Mutations in a minibinder for maltose acetyltransferase

The binder covers a patch of strands and loops on maltose acetyltransferase from Alteromonadaceae, where aromatic side chains are bordered by charged and polar ones. All structures and binding effects here are computed predictions, with no measurements behind them.

Target sequence: MTPLPFSDRSLPTLRAALPRCDEKGPYIDVINKADAPAKSKKQAMKALFTCHGPCWIEPVFCLSGNASVELGRFVFLNHNVTLIAEQNIRLGEGVFVGPGTIISTVPLDTGEVHPPVNMNNAPVTIGDNVWIGANAVIQPGVTIGDQAIVGAGAVVFDDVPANTTVAGSPATIRKK

Starting binder sequence: RSVFEEVKEQLKKGELTIESVIEILKEVAENEKDEKIISLINNAINFIEPTRDKDLAIDSLEDMIKRQ

Backbone model:
């Protein structure tokens, strides 16, 4: 096997320029432990988030950024959900997030950012009783209204009105 | 003693299954007039159904008792 050239300096620079999962902290380790008792996960979630009642997070959960994450009661995050909280994230009561979904306050576009193109971090707010399908992406600055549905695989760039279903990439309102 | 408190105690004792708790909560919601309480019960049901964890169901019932 031919050794690959390694440049440790370029790897840290690349990681600093792109959002990544925050894998540090014993509380995330507790959430991701397969046999963790519900009480231990509850305590870990209270240390990581503002929780307004019972919530549940399936492994493998990824959290990065140091901004506030607020969860309403009866929030359920399915397997492999990623929160990128460089700005605040708020989930209302009864929100369900499907497996593999990313909610990001950092733009996930890998395109080049130039000074004339302002790629700003912005908070994400998700209302009550929203259902987000599997493998969706919620981009920065999006507000999702109460009782909205985000289809599986949707990439949401714009606000979603209450009682509205969106799907696709880019996500658009579904008629019917 | 509220229905939620009785259901919680029976679940703790192993006298109810989680599926029975869900069925009871659905019936309570159907007979309830207060839309805020109906929403609370339905959100709890939607949380309990996929998790099916006894401790989470007990926590959910405790939260409902405190909120009514």
């Amino acid at each position: 096997m031919t050794p690959l050239p390694f440049s440790d300096r370029s790897l840290p620079t690349l990681r600093a320029a792109l959002p990544r999962c925050d894998e540090k902290g014993p509380y995330i380790d507790v959430i991701n432990k397969a046999d963790a008792p519900a009480k231990s996960k509850k305590q870990a979630m209270k240390a990581l988030f503002t929780c307004h009642g019972p919530c549940w997070i399936e492994p493998v959960f990824c959290l990065s950024g140091n901004a506030s994450v607020e969860l309403g009661r009866f929030v359920f995050l399915n397997h492999n959900v990623t929160l990128i909280a460089e700005q605040n994230i708020r989930l209302g009561e009864g929100v369900f997030v499907g497996p593999g979904t990313i909610i990001s306050t950092v733009p996930l576009d890998t395109g080049e950012v130039h000074p004339p193109v302002n790629m700003n971090n912005a908070p994400v707010t998700i209302g009550d009783n929203v259902w987000i399908g599997a493998n969706a992406v919620i981009q920065p600055g999006v507000t999702i209204g109460d009782q909205a549905i985000v289809g599986a695989g949707a990439v949401v760039f714009d606000d979603v009105p209450a009682n509205t279903t969106v799907a696709g990439s880019p996500a658009t309102i579904r008629k019917k | 003693r509220s229905v939620f408190e009785e259901v919680k105690e029976q679940l703790k004792k192993g006298e109810l299954t989680i599926e029975s708790v869900i069925e009871i909560l659905k019936e309570v919601a159907e007979n309830e007039k207060d839309e805020k309480i109906i929403s609370l019960i339905n959100n709890a049901i939607n949380f309990i159904e996929p998790t099916r964890d006894k401790d989470l169901a007990i926590d959910s019932l405790e939260d409902m008792i405190k909120r009514q």

The binder uses its third and fourth helices. Helix 3 lies across the target's W56, F74, F76 and F96, while on helix 4, binder D59 and D63 form salt bridges with target K42 and R73. Each mutant carries two binder mutations and is compared with the parent sequence, meaning the best design so far.

D55Y with R67A is expected to reduce affinity sharply. Binder D55 only grazes target A38, but R67 lies against target R73 and hydrogen-bonds to the H52 backbone, which alanine's side chain cannot do. No reliable pose emerges, so the cause is unresolved.

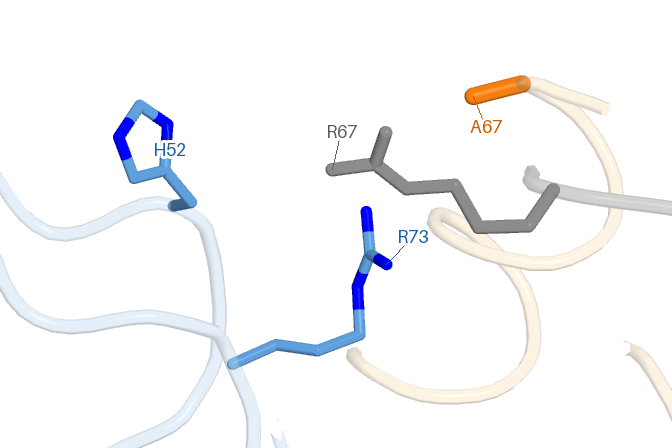
R67A is overlaid on the parent's pose near target H52 and R73, with the old side chain gray, the new one orange and target residues blue. The close-ups each come from a single predicted structure, whose polar contacts are dashed; some don't hold up in repeat predictions, and the text doesn't count them.

F47Y with S60G makes the modelled interaction much weaker. Binder F47, on helix 3, contacts target P54, C55, W56, F74 and V75; tyrosine loses V75, and nearby contacts shift. Position 60 stays marginal to the interface. The added hydroxyl may suit this nonpolar site poorly, or glycine may loosen helix 4.

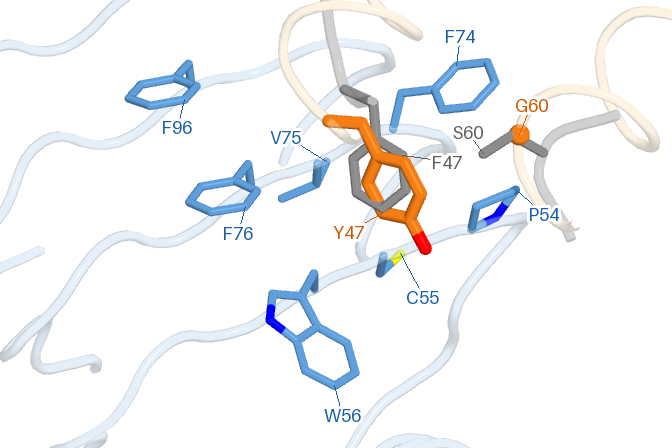
F47Y and S60G are shown with target P54, C55, W56, F74 and V75.

P50S with R67K is expected to enhance affinity. Binder P50 touches target F96, whereas serine reaches F76 as well and may let helix 3 form more regularly. K67 gives up the hydrogen bond to target H52 but still rests against the like-charged R73. Their separate effects are unknown, and both enter the parent sequence.

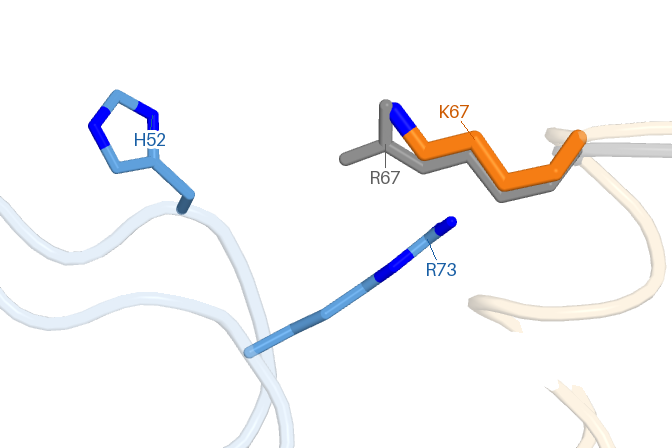
R67K is shown with target H52 and R73.

For F47Y with D63I, the predicted effect is strongly negative. The model cannot place this mutant with confidence. Besides putting a hydroxyl into the aromatic site, it removes the charge that pairs binder D63 with target R73, and either change could be costly.

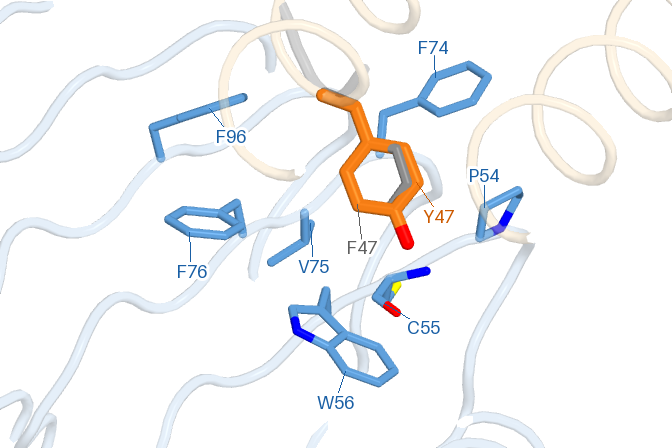
F47Y is overlaid on the parent's pose among target P54, W56, F74 and F76.

The A44M, D63N mutant is far less likely to bind, by the model. Methionine still touches target F74, as alanine did. N63 keeps its contact with target P54 but offers R73 a hydrogen bond in place of a salt bridge, and binder N43 loses its hydrogen bond to target E93. Lost charge pairing and crowding on helix 3 are both plausible causes.

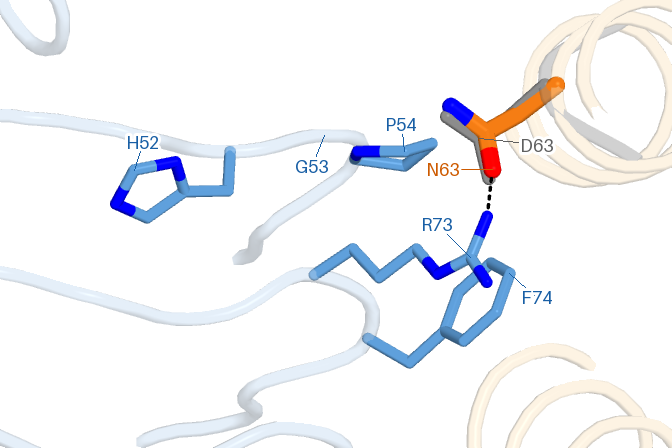
D63N is shown with target P54, R73 and F74.

N43A with K67R leaves predicted affinity about the same, and the parent sequence stays. Alanine keeps binder N43's contact with target F74 but loses G94 and the hydrogen bonds to E93 and N129. R67 regains the bond to the target's H52 backbone. The changes may offset each other, or neither may matter much.

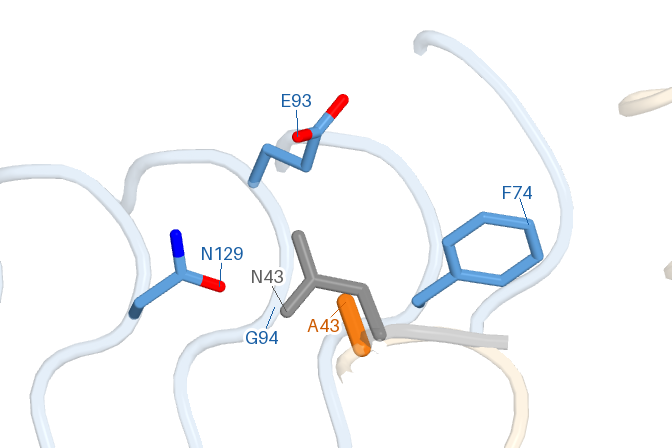
N43A is shown with target F74, E93, G94 and N129.

With L40E and K67H, the modelled interaction gets stronger. Binder L40, on helix 3, lies against target R73 and F74; glutamate instead forms a salt bridge with R73, despite the nearby negative charge of target E93. H67 still touches R73 but, being mostly neutral, avoids lysine's repulsion. Both changes plausibly suit the arginine's positive charge, and both are carried forward.

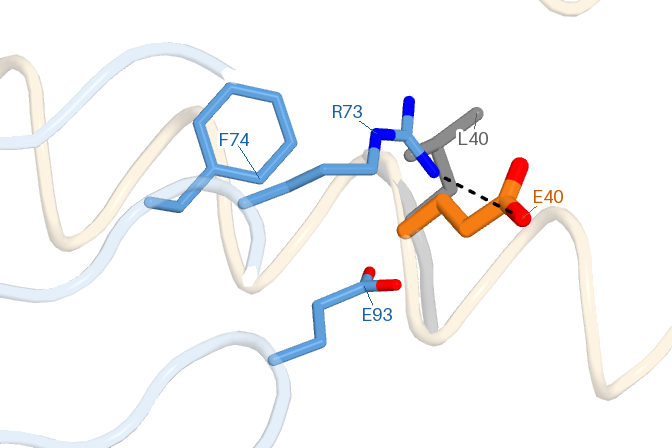
L40E is shown with target R73, F74 and E93.

M64L with H67R makes no appreciable difference to predicted binding, and neither is kept. On helix 4, leucine settles against target F74, which methionine only brushed. R67 brings back both the hydrogen bond to target H52 and the like charge beside R73, so gains and costs may cancel.

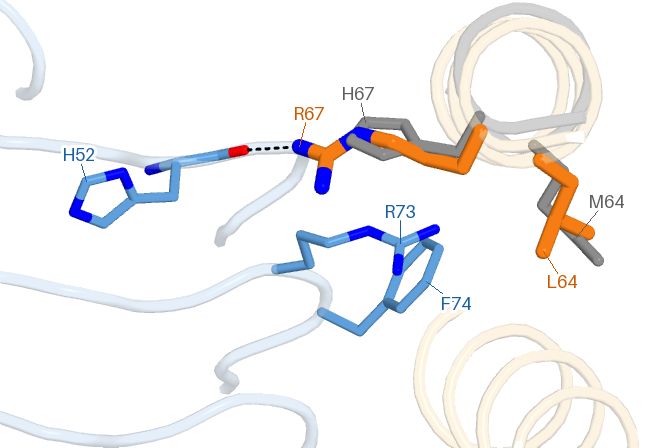
H67R and M64L are shown with target H52, R73 and F74.

F47R with D63E is expected to hurt badly. No dependable pose is found. Glutamate preserves the charge at binder position 63, whereas arginine brings a charge to the largely nonpolar site around target W56 and F74. That makes F47R the likelier cause, though it is not isolated.

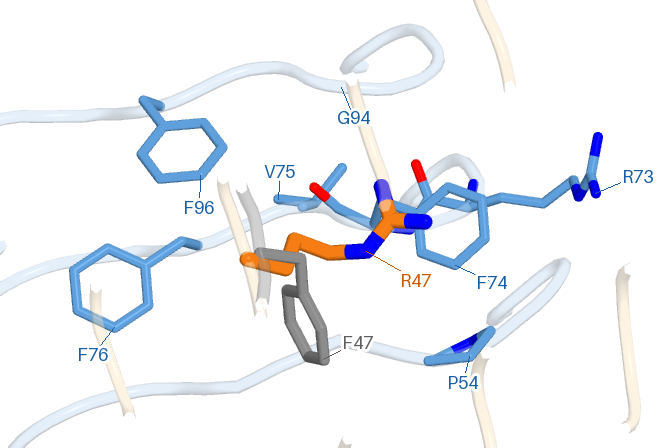
F47R is overlaid on the parent's pose near target P54, F74, V75 and F76.

The predicted effect of N43R with D63E is negative. R43 keeps the hydrogen bond to target N129, but loses the one to E93 and puts positive charge near R73. The longer E63 retains the salt bridge and also lies against R73, while binder H67 loses its contact there. The surroundings of this target arginine may be sensitive to both charge and side-chain length.

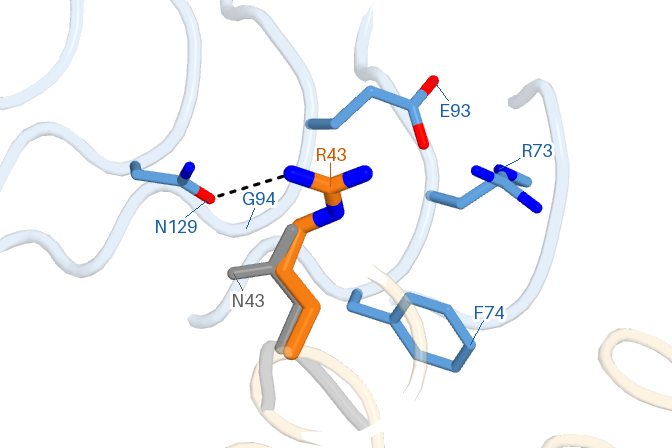
N43R is shown with target R73, F74, E93, G94 and N129.

A44I with F47M is expected to reduce affinity. Binder I44 still touches target F74, but M47 holds only C55, W56 and F74, losing P54 and V75. A flexible chain probably fills this site less well than a flat ring. The hydrogen bond from binder N43 to target E93 also disappears, as it did in the mutant with M44.

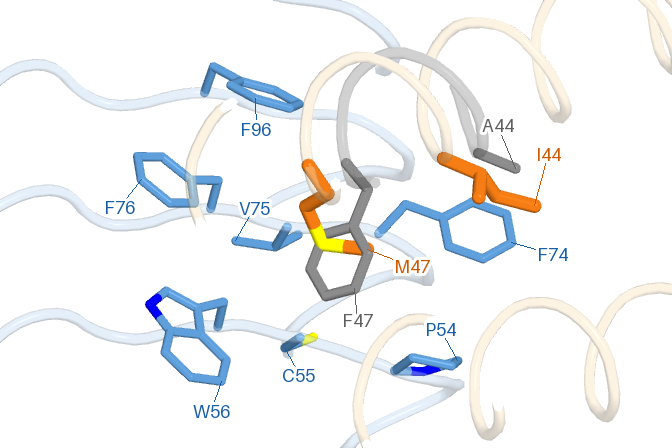
F47M and A44I are shown with target P54, C55, W56, F74 and V75.

With E40D and A44E, the modelled interaction becomes much weaker. Binder D40 keeps the salt bridge to target R73, while E44 sets a charge against the F74 ring, probably a poor match. Binder N43 again loses its bond to target E93, and F47 loses V75, suggesting that helix 3 sits differently.

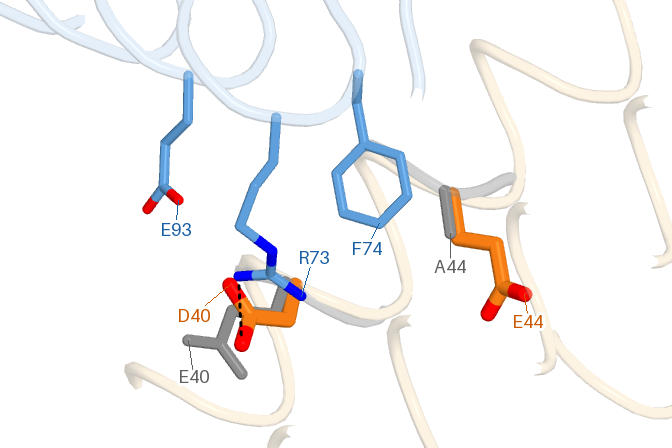
E40D and A44E are shown with target R73, F74 and E93.

The D53N, M64L mutant is more likely to bind, by the model. L64 makes a nonpolar contact with target F74 that methionine hardly made, and binder E40 now rests against R73 as well as pairing with its charge. Position 53, in a binder loop, has no steady target contact before or after, so contacts explain no role for it. M64L gave no net gain earlier, so either H67R masked a benefit or D53N contributes here. Both mutations join the parent sequence.

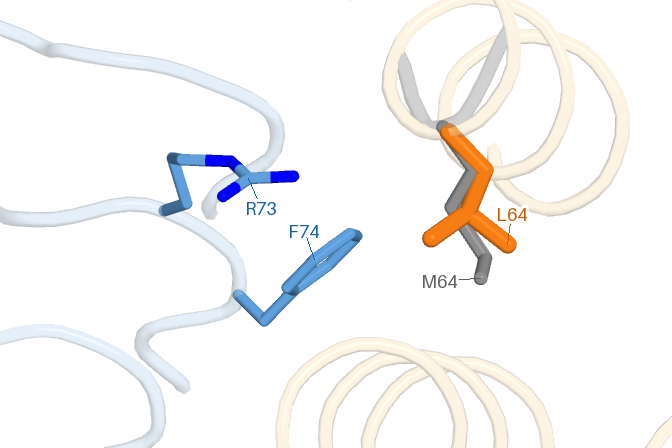
M64L is shown with target R73 and F74.

A44D with L56V has a strongly negative predicted effect. The model gives no trustworthy pose. Aspartate would put a charge beside target F74, and the shorter valine may fail to reach target W56, which binder L56 touches.

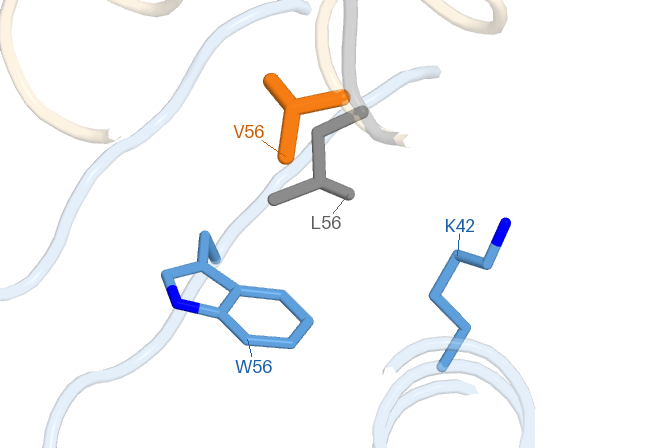
L56V is overlaid on the parent's pose near target K42 and W56.

L64K with H67Y is expected to weaken binding greatly. Again the complex cannot be placed reliably. Lysine would replace a nonpolar contact on target F74 with a positive charge near R73, and tyrosine may be too bulky where histidine met that arginine.

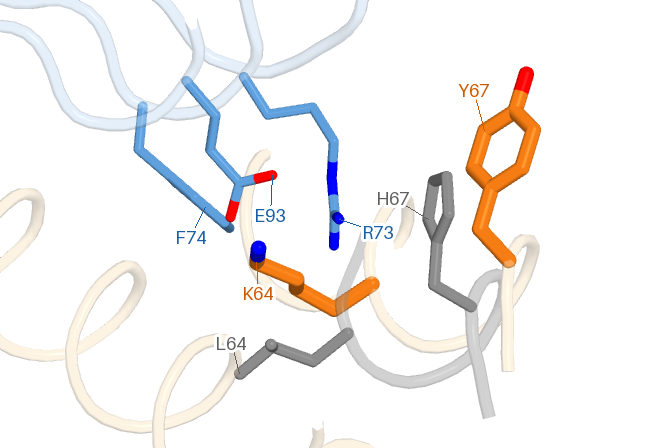
L64K and H67Y are overlaid on the parent's pose near target R73, F74 and E93.

N43T with F47L is expected to hurt. Threonine keeps the contacts with target F74 and G94 but forms neither of asparagine's hydrogen bonds. L47 touches target P54, F74 and now F76, while losing C55, W56 and V75. Leucine apparently cannot span the site as phenylalanine does, though T43 may share the cost.

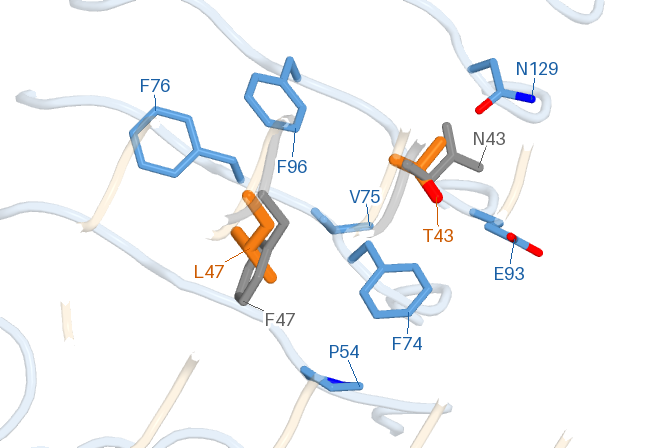
F47L and N43T are shown with target P54, F74, V75, F76, E93 and N129.

N43S with H67F makes the modelled interaction weaker. Serine keeps the hydrogen bond to target N129 but loses E93 and G94. F67 only skims target R73, and binder E40 no longer rests against that residue. Since the mutant with A43 held level, poorer contact around R73 may matter here.

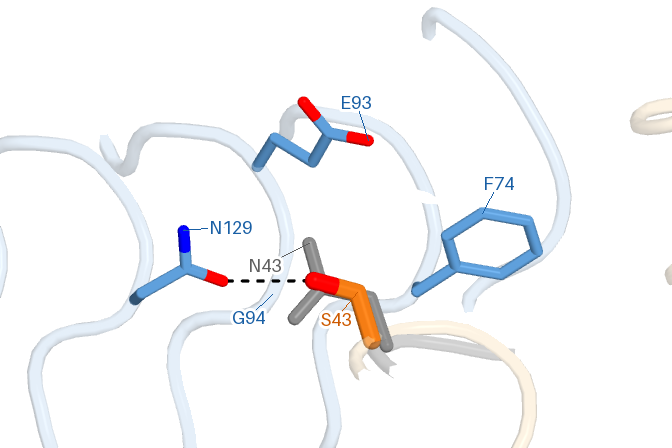
N43S is shown with target F74, E93, G94 and N129.

The best design is the parent sequence carrying L40E, P50S, D53N, M64L and R67H. It is predicted to bind far better than the start, with a confidently modelled interface.

Final binder sequence: RSVFEEVKEQLKKGELTIESVIEILKEVAENEKDEKIISEINNAINFIESTRNKDLAIDSLEDLIKHQ

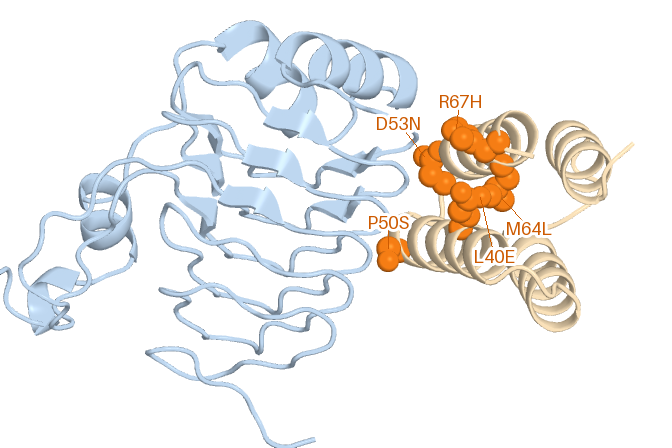
The whole final complex is shown with the target pale blue, the binder pale orange and side chains that differ from the start as orange spheres.

Because mutations come in pairs, the preferences at single positions are inferences. The predictions favor a nonpolar core built on binder F47, spanning target P54, C55, W56, F74 and V75; every mutant with tyrosine, arginine, methionine or leucine there fares worse. Around it, they favor a small alanine at 44 and leucine at 64 against target F74, leucine at 56 against W56, and serine at 50 beside F76 and F96. Binder N46 and T51 also cover these rings but are untested.

At the rim, the predictions favor acidic partners for target R73, namely binder E40 and D63, with a mostly neutral H67 alongside. The untested binder D59 pairs with target K42. Asparagine at 43 supplies hydrogen bonds to target E93 and N129, although one mutant does without them at no net cost. The changes to avoid, by the model, are replacing F47 or D63, adding bulk or charge at 44, placing large aromatic rings at 67, and bringing more positive charge close to target R73.